The starting design is a 76-residue helical minibinder set against HPr, the phosphocarrier protein of the phosphotransferase system in Bacillota.

Target sequence: MVAKKVMLNNREGLHVRPAGLFSNEMQKFLSDVWVCHKEAAVSGKSIMNLIAAGIQCGDEVEIRCSGPDEEEALSRAVELIESGLGEAGGGRV

Starting design: SSLLEEYMRLIREGREDEAYKLGRSELKRLGKEVVGEVEPRKAEIQANAVDEAEPEELDWLVKDLIMTIKEVMAAQ

In silico complex, binder last:
Amino acid sequence: MVAKKVMLNNREGLHVRPAGLFSNEMQKFLSDVWVCHKEAAVSGKSIMNLIAAGIQCGDEVEIRCSGPDEEEALSRAVELIESGLGEAGGGRV
Amino acid sequence: SSLLEEYMRLIREGREDEAYKLGRSELKRLGKEVVGEVEPRKAEIQANAVDEAEPEELDWLVKDLIMTIKEVMAAQ
């Protein structure tokens, strides 16, 4: 298992669009992907659970990946979040 | 489930607007019915997301429900 902390900068938090983009990309990996916020962990491959986690702009989350491609999954997950998950309010590109 | 079957049928028939209306209404109903009794704050967050979802995002949400059902059945 590998893990890294990253800040979500999406202005409306982890709502449907960013949650869906994250989940769809994470589903390409064999590893389990967990998004940990406060004391709760939700699957990074479940859009509805990601939305319900209540992750807001400025919240720090810990991404945990476990499986045969765990390092690649973690690297991609962090890259997605830091890039703003397709939104100008949270990212650079 | 019948939501999955009807949604996929409408998509295959090229009736995307009808499929998206169905998906939105059923996702909100299921969220209120299943989650709303136990975790009303979660259900409210999910219902708002469904209301704001664009057509592509609704497709993701319907498929997300399918994956959840498969995972529950596999855990049996």
């Amino acid at each position: 298992m590998v893990a890294k902390k990253v800040m979500l900068n999406n202005r409306e938090g982890l709502h449907v669009r960013p949650a869906g983009l994250f989940s769809n990309e994470m589903q390409k990996f064999l590893s389990d992907v967990w998004v940990c916020h406060k004391e709760a962990a939700v699957s990074g491959k479940s859009i509805m659970n990601l939305i319900a986690a209540g992750i807001q702009c400025g919240d720090e989350v810990e991404i945990r990946c476990s499986g045969p491609d765990e390092e690649e999954a973690l690297s991609r997950a962090v890259e997605l979040i830091e890039s703003g998950l397709g939104e100008a309010g949270g990212g650079r590109v | 489930s019948s939501l999955l079957e009807e949604y996929m049928r409408l998509i295959r028939e090229g009736r995307e607007d009808e499929a998206y209306k169905l998906g939105r209404s059923e996702l909100k109903r299921l969220g209120k019915e299943v989650v709303g009794e136990v975790e009303p704050r979660k259900a409210e967050i999910q219902a708002n997301a469904v209301d704001e979802a664009e057509p592509e995002e609704l497709d993701w949400l319907v498929k997300d429900l399918i994956m959840t059902i498969k995972e529950v059945m596999a855990a049996q």

The binder's fourth and fifth helices form the interface. On the fourth, Lys42, Ile45, Gln46 and Ala49 cover a hydrophobic patch made of HPr's Met48, Ile51 and Ala52. On the fifth, Glu56 and Glu57 pair with HPr's Arg17, Trp60 and Leu61 provide nonpolar packing, and Asp64 hydrogen-bonds to the backbone of HPr's Ile47 and Met48.

All structures and outcomes here are computed predictions, not measurements. Target residues are marked as HPr's; all others belong to the binder.

## Step 1

Glu56 and Glu57 form salt bridges with HPr's Arg17, while Asp64 holds the target's backbone. What does E56K/E57Q/D64E do?

Predicted affinity falls sharply, and no reliable binding pose emerges. Removing both acids near the arginine and lengthening the backbone's partner could each be responsible.

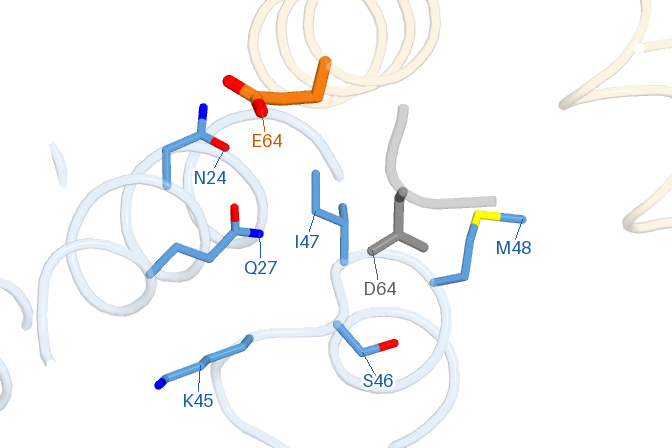
D64E on the earlier pose, with the old side chain gray, the new one orange, and HPr residues including Ser46, Ile47 and Met48 blue. Throughout, dashed lines are the polar contacts of just the one model drawn; only those that persist from model to model count as bonds in the text.

## Step 2

How does A49R/D64N fare, given that Ala49 touches HPr's Ile51 and Asp64 bonds to the target's backbone?

It is predicted to be very harmful, leaving the binder's placement uncertain. Arginine may crowd the hydrophobic patch, and asparagine lacks the charge that suits backbone NH groups at the start of a helix.

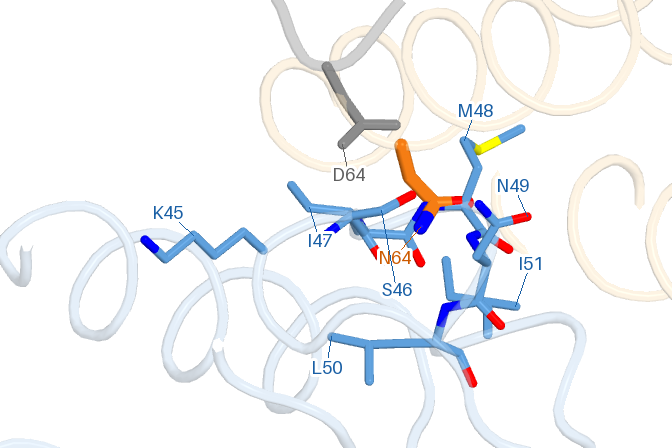
D64N on the earlier pose, beside HPr's Ser46, Ile47 and Met48.

## Step 3

Lys42 rests on HPr's Ala52, and Ile45 on HPr's Ile51. What follows from K42L/I45V?

Predicted affinity rises, and both mutations are kept. Leu42 meets HPr's Met48 and Val45 covers HPr's Ile51 and Ala52, though Ala49 leaves HPr's Ile51. The uncharged pair probably fits this nonpolar patch better, but neither mutation can be credited alone.

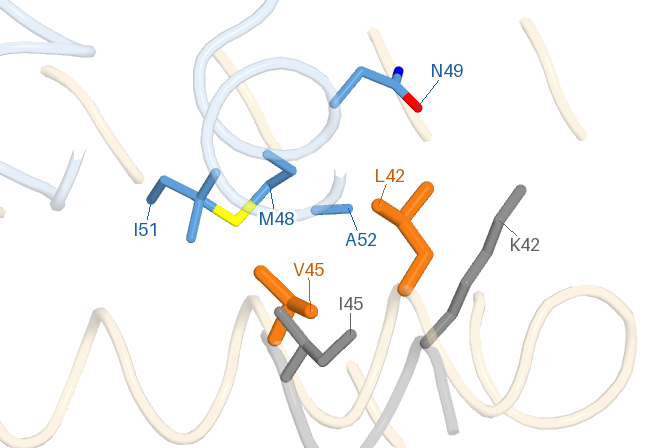
K42L/I45V near HPr's Met48, Ile51 and Ala52, with the old binder laid onto the new pose.

## Step 4

Leu61 now touches HPr's Val16 and Met48, and Asp64 retains its hydrogen bonds. What happens with L61K/D64V?

The pair is predicted to weaken binding greatly, with no dependable pose. Lysine would put a charge among hydrophobic groups, and valine's side chain cannot accept hydrogen bonds.

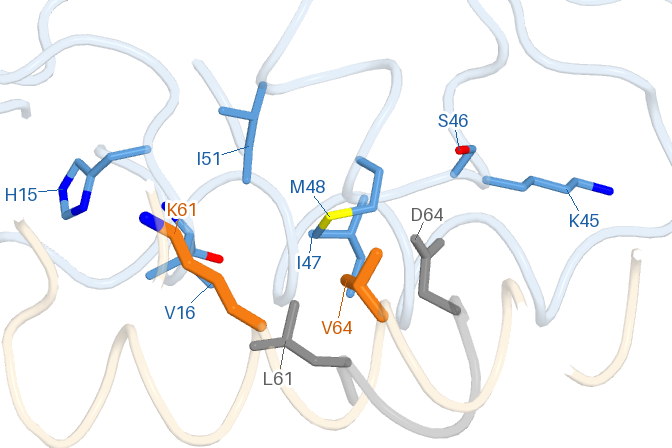
L61K/D64V on the earlier pose, near HPr's Val16, Ile47 and Met48.

## Step 5

Leu42 and Ala49 both lie against HPr's Met48. What is the effect of L42N/A49W?

Predicted affinity drops steeply, and the complex cannot be modelled with confidence. Asparagine may be too polar for the patch, or tryptophan too large for alanine's space.

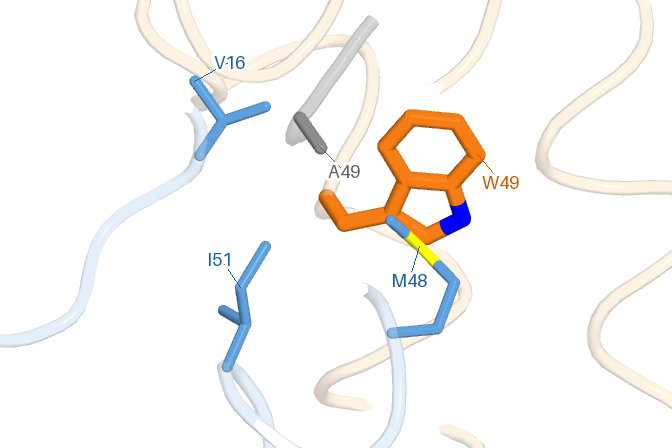
A49W on the earlier pose, with HPr's Val16, Met48 and Ile51.

## Step 6

Trp60 spans HPr's Arg17, Gly20 and Leu21, a helical turn from Asp64 and its backbone bonds. How does W60N/D64F compare?

It is predicted to diminish binding severely, and no trustworthy pose remains. Asparagine probably cannot fill the shallow surface over the target's glycine, while phenylalanine gives up aspartate's hydrogen bonds.

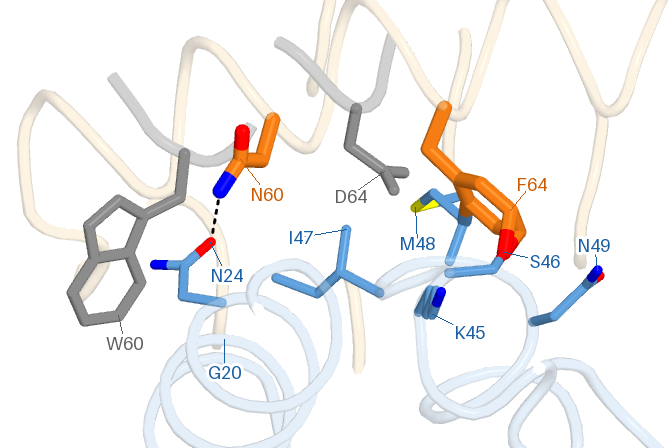
W60N/D64F beside HPr's Gly20, Asn24, Ile47 and Met48.

## Step 7

Gln46 touches HPr's Met48, whereas Ser25 and Glu54 make no lasting target contact. What comes of S25E/Q46F/E54Y?

The trio is predicted to boost binding and joins the best design so far. Phe46 sits against HPr's Met48, and Tyr54 against HPr's Arg17. Val35 and Asp64 also gain packing with HPr's Met48, and Lys63 hydrogen-bonds to HPr's Gln27. Aromatic rings suit both methionine and arginine, which may explain the shared gain.

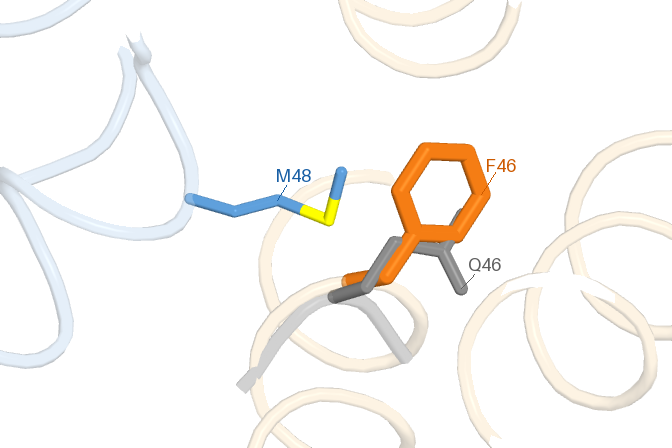
Q46F next to HPr's Met48.

## Step 8

Thr68 only grazes HPr's Met48, and Asp51 has no stable target partner. Does D51E/T68F change anything?

It is predicted to be harmless but no real help, and is not kept. Phe68 reaches HPr's Met48, Leu42 meets HPr's Asn49, and Val45 regains HPr's Ala52. Asp64 stops packing against HPr's Met48, so gains and losses may cancel.

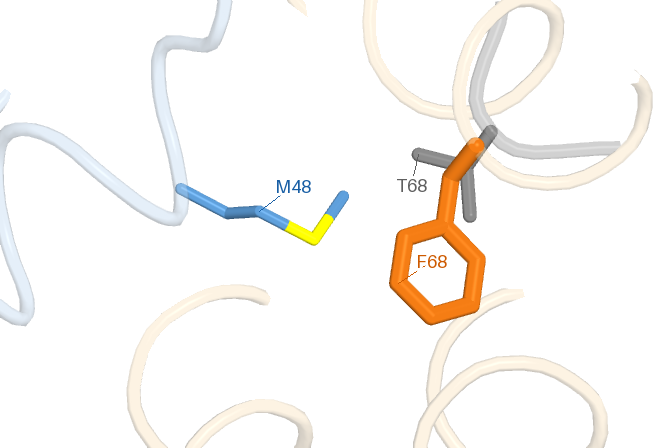
T68F beside HPr's Met48.

## Step 9

Neither Gly23, in a loop, nor Ala74, in the fifth helix, consistently touches the target. What does G23S/A74K do?

Predicted affinity falls a long way. The new residues also lack steady contacts, yet Val35 loses HPr's Met48 and Leu61 loses HPr's Val16. The effect looks indirect; perhaps the loop needs glycine's flexibility to position the helices.

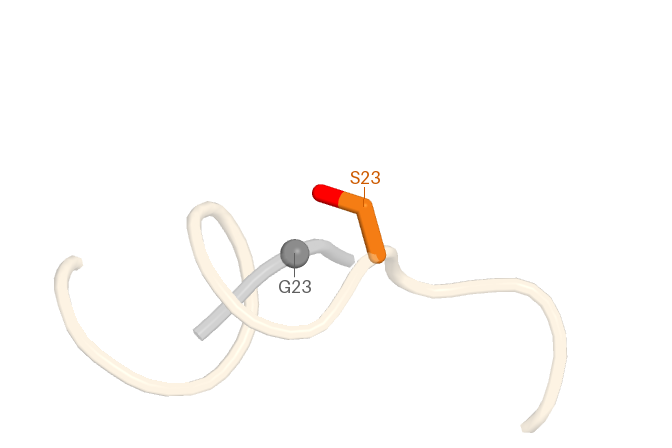
G23S, with no HPr residue close enough to draw.

## Step 10

Tyr54 leans on HPr's Arg17, Leu42 skims HPr's Met48, Asn49 and Ala52, and loop residue Glu39 has no steady contact. How does E39D/L42K/Y54E turn out?

It is predicted to weaken binding markedly. Lys42 hydrogen-bonds to HPr's Asn49 and Val45 gains HPr's Ala52, but Glu54 hardly reaches HPr's Arg17 and Trp60 loses HPr's Asn24. The lost packing plausibly outweighs the new polar bond.

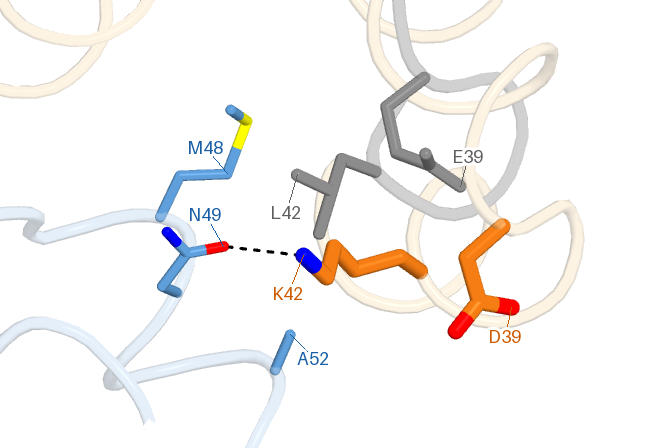
E39D/L42K near HPr's Met48, Asn49 and Ala52.

## Step 11

Ser2, near the chain's start, has no regular target contact, and Thr68 brushes HPr's Met48. What about S2E/T68F?

This pair is predicted to be harmful. As in step 8, Phe68 meets HPr's Met48 while Asp64 loses that packing, and Leu42 gains HPr's Asn49. Glu2 finds no partner, so the contacts do not explain the different outcome.

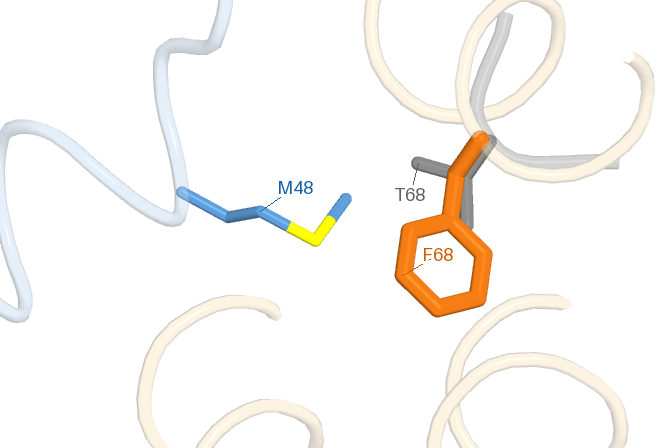
T68F with HPr's Met48.

## Step 12

On the fourth helix, Glu52 lightly touches HPr's His15, Val16 and Arg17, while Arg41 makes no lasting contact. What results from R41I/E52D?

A large fall in predicted affinity follows. Asp52 grazes only HPr's Val16, and Ile41 has no steady partner. Such small contact changes leave the size of the loss unexplained.

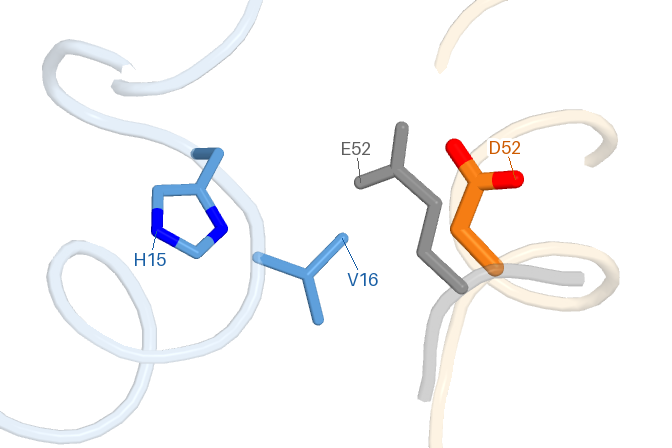
E52D near HPr's His15 and Val16.

## Step 13

Glu57 packs against HPr's Arg17 and forms a salt bridge with it; Arg41 lacks a target partner. What does R41K/E57D do?

It is predicted to diminish binding. Asp57 keeps both interactions and Glu56 gains a bridge to the same arginine, but Ala49 loses HPr's Val16. The shorter acid may shift the binder, though Lys41 could also contribute.

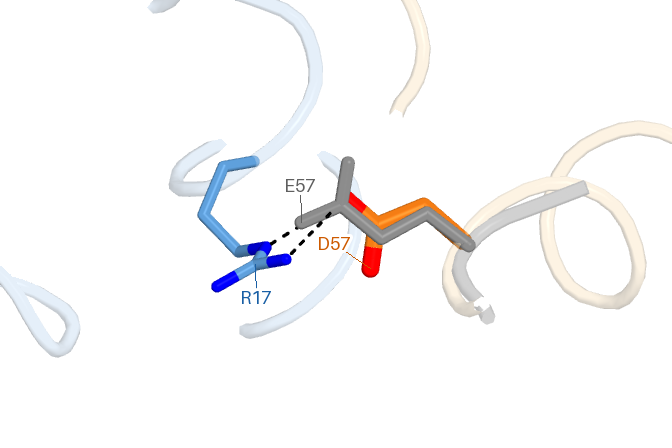
E57D beside HPr's Arg17.

## Step 14

Phe46 contacts HPr's Met48, loop residue Ala53 just reaches HPr's Val16, and Glu57 pairs with HPr's Arg17. How does F46I/A53L/E57R fare?

Predicted affinity plunges, with no convincing pose. Repulsion between the two arginines is a likely cause, possibly compounded by the lost ring and the bulkier loop.

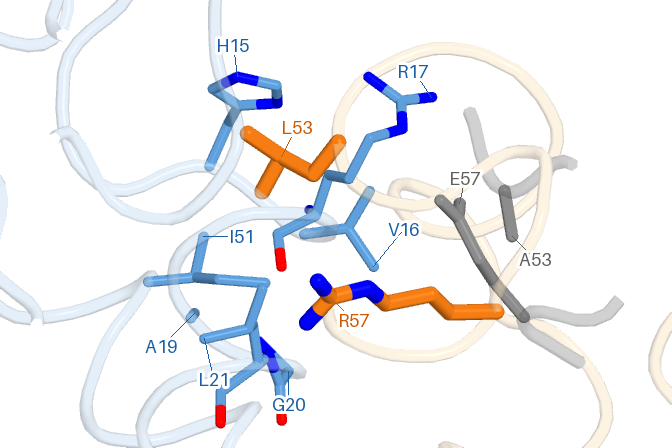
A53L/E57R on the earlier pose, near HPr's Val16 and Arg17.

## Step 15

Glu52 skirts HPr's His15 to Arg17, Glu57 bridges to that arginine, and Asp64 bonds to the target's backbone. What is expected of E52L/E57D/D64K?

The combination is predicted to be highly harmful, and the binder has no clear placement. Lys64 is the main suspect, since its positive side chain cannot accept the backbone's hydrogen bonds, although it is not tested alone.

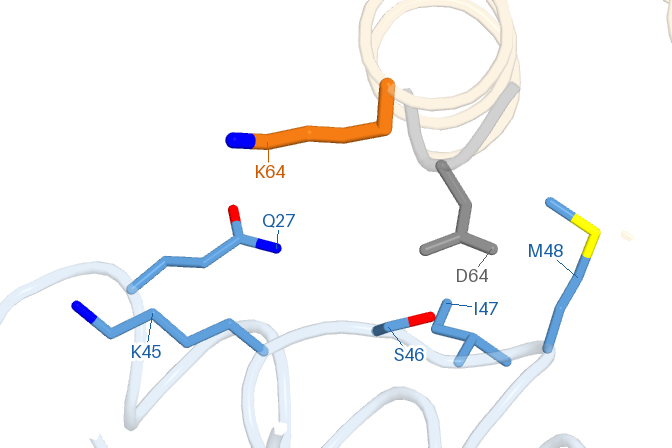
D64K on the earlier pose, near HPr's Lys45, Ile47 and Met48.

## Step 16

Ala19, in the second helix, has no steady target contact, and Thr68 still grazes HPr's Met48. What happens with A19F/T68F?

The pair is predicted to strengthen binding, and both mutations are carried forward. Phe68 again packs against HPr's Met48 in place of Asp64, while Phe19 makes no stable target contact. Since T68F brings no gain in steps 8 and 11, Phe19 may help indirectly, perhaps through the binder's own packing.

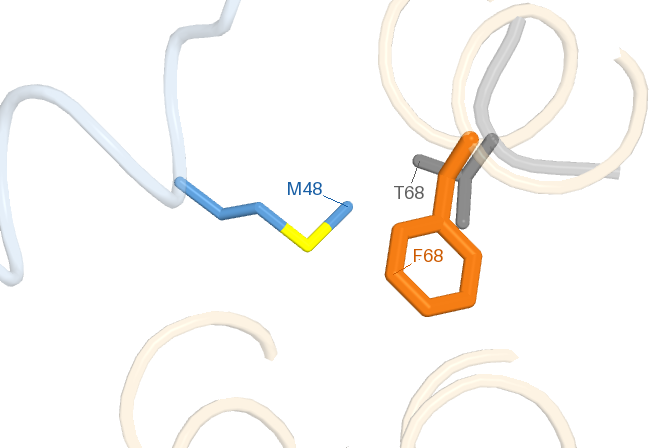
T68F next to HPr's Met48.

## Step 17

Leu42 covers HPr's Met48, Leu61 lies on HPr's Val16 and Ile47, and Ala53 brushes that valine. What does L42N/A53G/L61S bring?

Predicted affinity falls heavily, and the pose becomes unreliable. Replacing both leucines with polar residues probably strips hydrophobic packing from both helices, and glycine may loosen the loop between them.

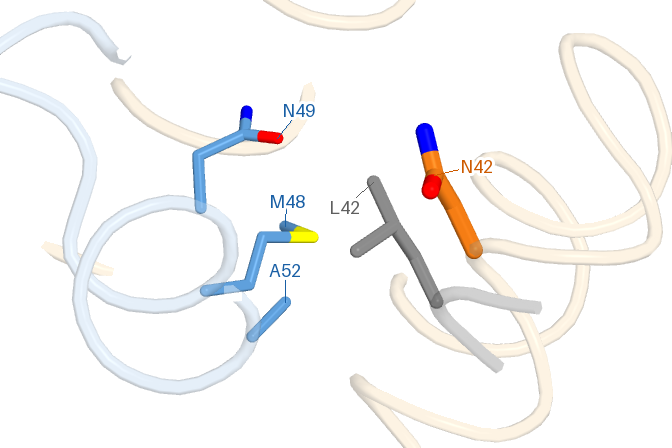
L42N on the earlier pose, beside HPr's Met48, Asn49 and Ala52.

## Step 18

Asp64 bonds to the backbone of HPr's Ile47 and Met48, and Phe68 rests on that methionine. How does D64H/F68R compare?

It is predicted to weaken binding greatly. His64 touches both target residues without the hydrogen bonds, and Arg68 makes no lasting contact. Val35 and Leu42 also lose HPr's Met48, and Ala49 loses HPr's Val16, suggesting that the disruption spreads across the interface.

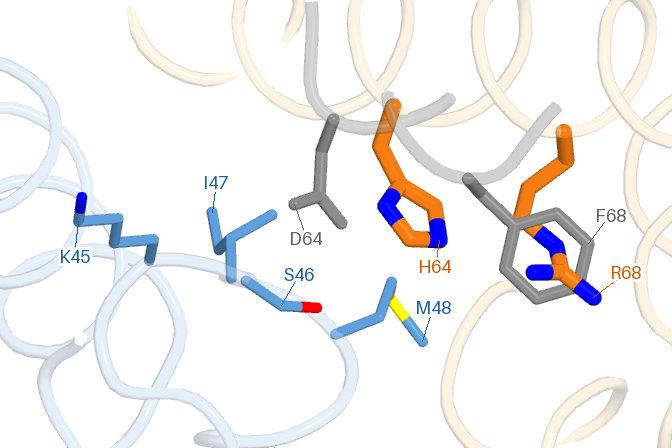
D64H/F68R near HPr's Ser46, Ile47 and Met48.

## The resulting design

The best design overall comes from step 16. It carries A19F/S25E/K42L/I45V/Q46F/E54Y/T68F, and its predicted affinity is far above the start's, with a confidently modelled interface.

Final sequence: SSLLEEYMRLIREGREDEFYKLGREELKRLGKEVVGEVEPRLAEVFANAVDEAYPEELDWLVKDLIMFIKEVMAAQ

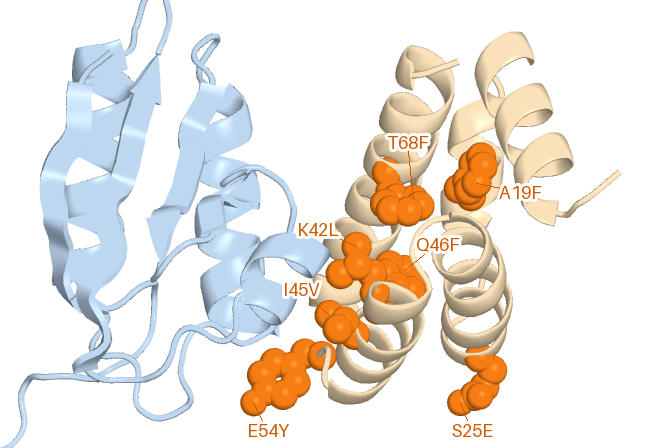
The final complex, with HPr pale blue, the binder pale orange, and side chains that differ from the start as orange spheres.

The predictions favor a nonpolar surround for HPr's Met48, supplied by Val35, Leu42, Val45, Phe46 and Phe68, with Val45 also covering HPr's Ile51 and Ala52. At HPr's Arg17, they favor a glutamate at binder position 57 and an aromatic ring at 54. Broad Trp60 lies over HPr's Gly20, Leu21 and Asn24, while small Ala49 and hydrophobic Leu61 meet HPr's Val16. Lys63 adds a hydrogen bond to HPr's Gln27.

They also favor keeping Asp64 against the backbone of HPr's Ile47 and Met48: every variant replacing it fares far worse, though each carries other mutations too. The combined results argue against polar residues at binder positions 42 and 61, bulk at 49 and positive charge at 57, and against assuming that mutations outside the interface are harmless.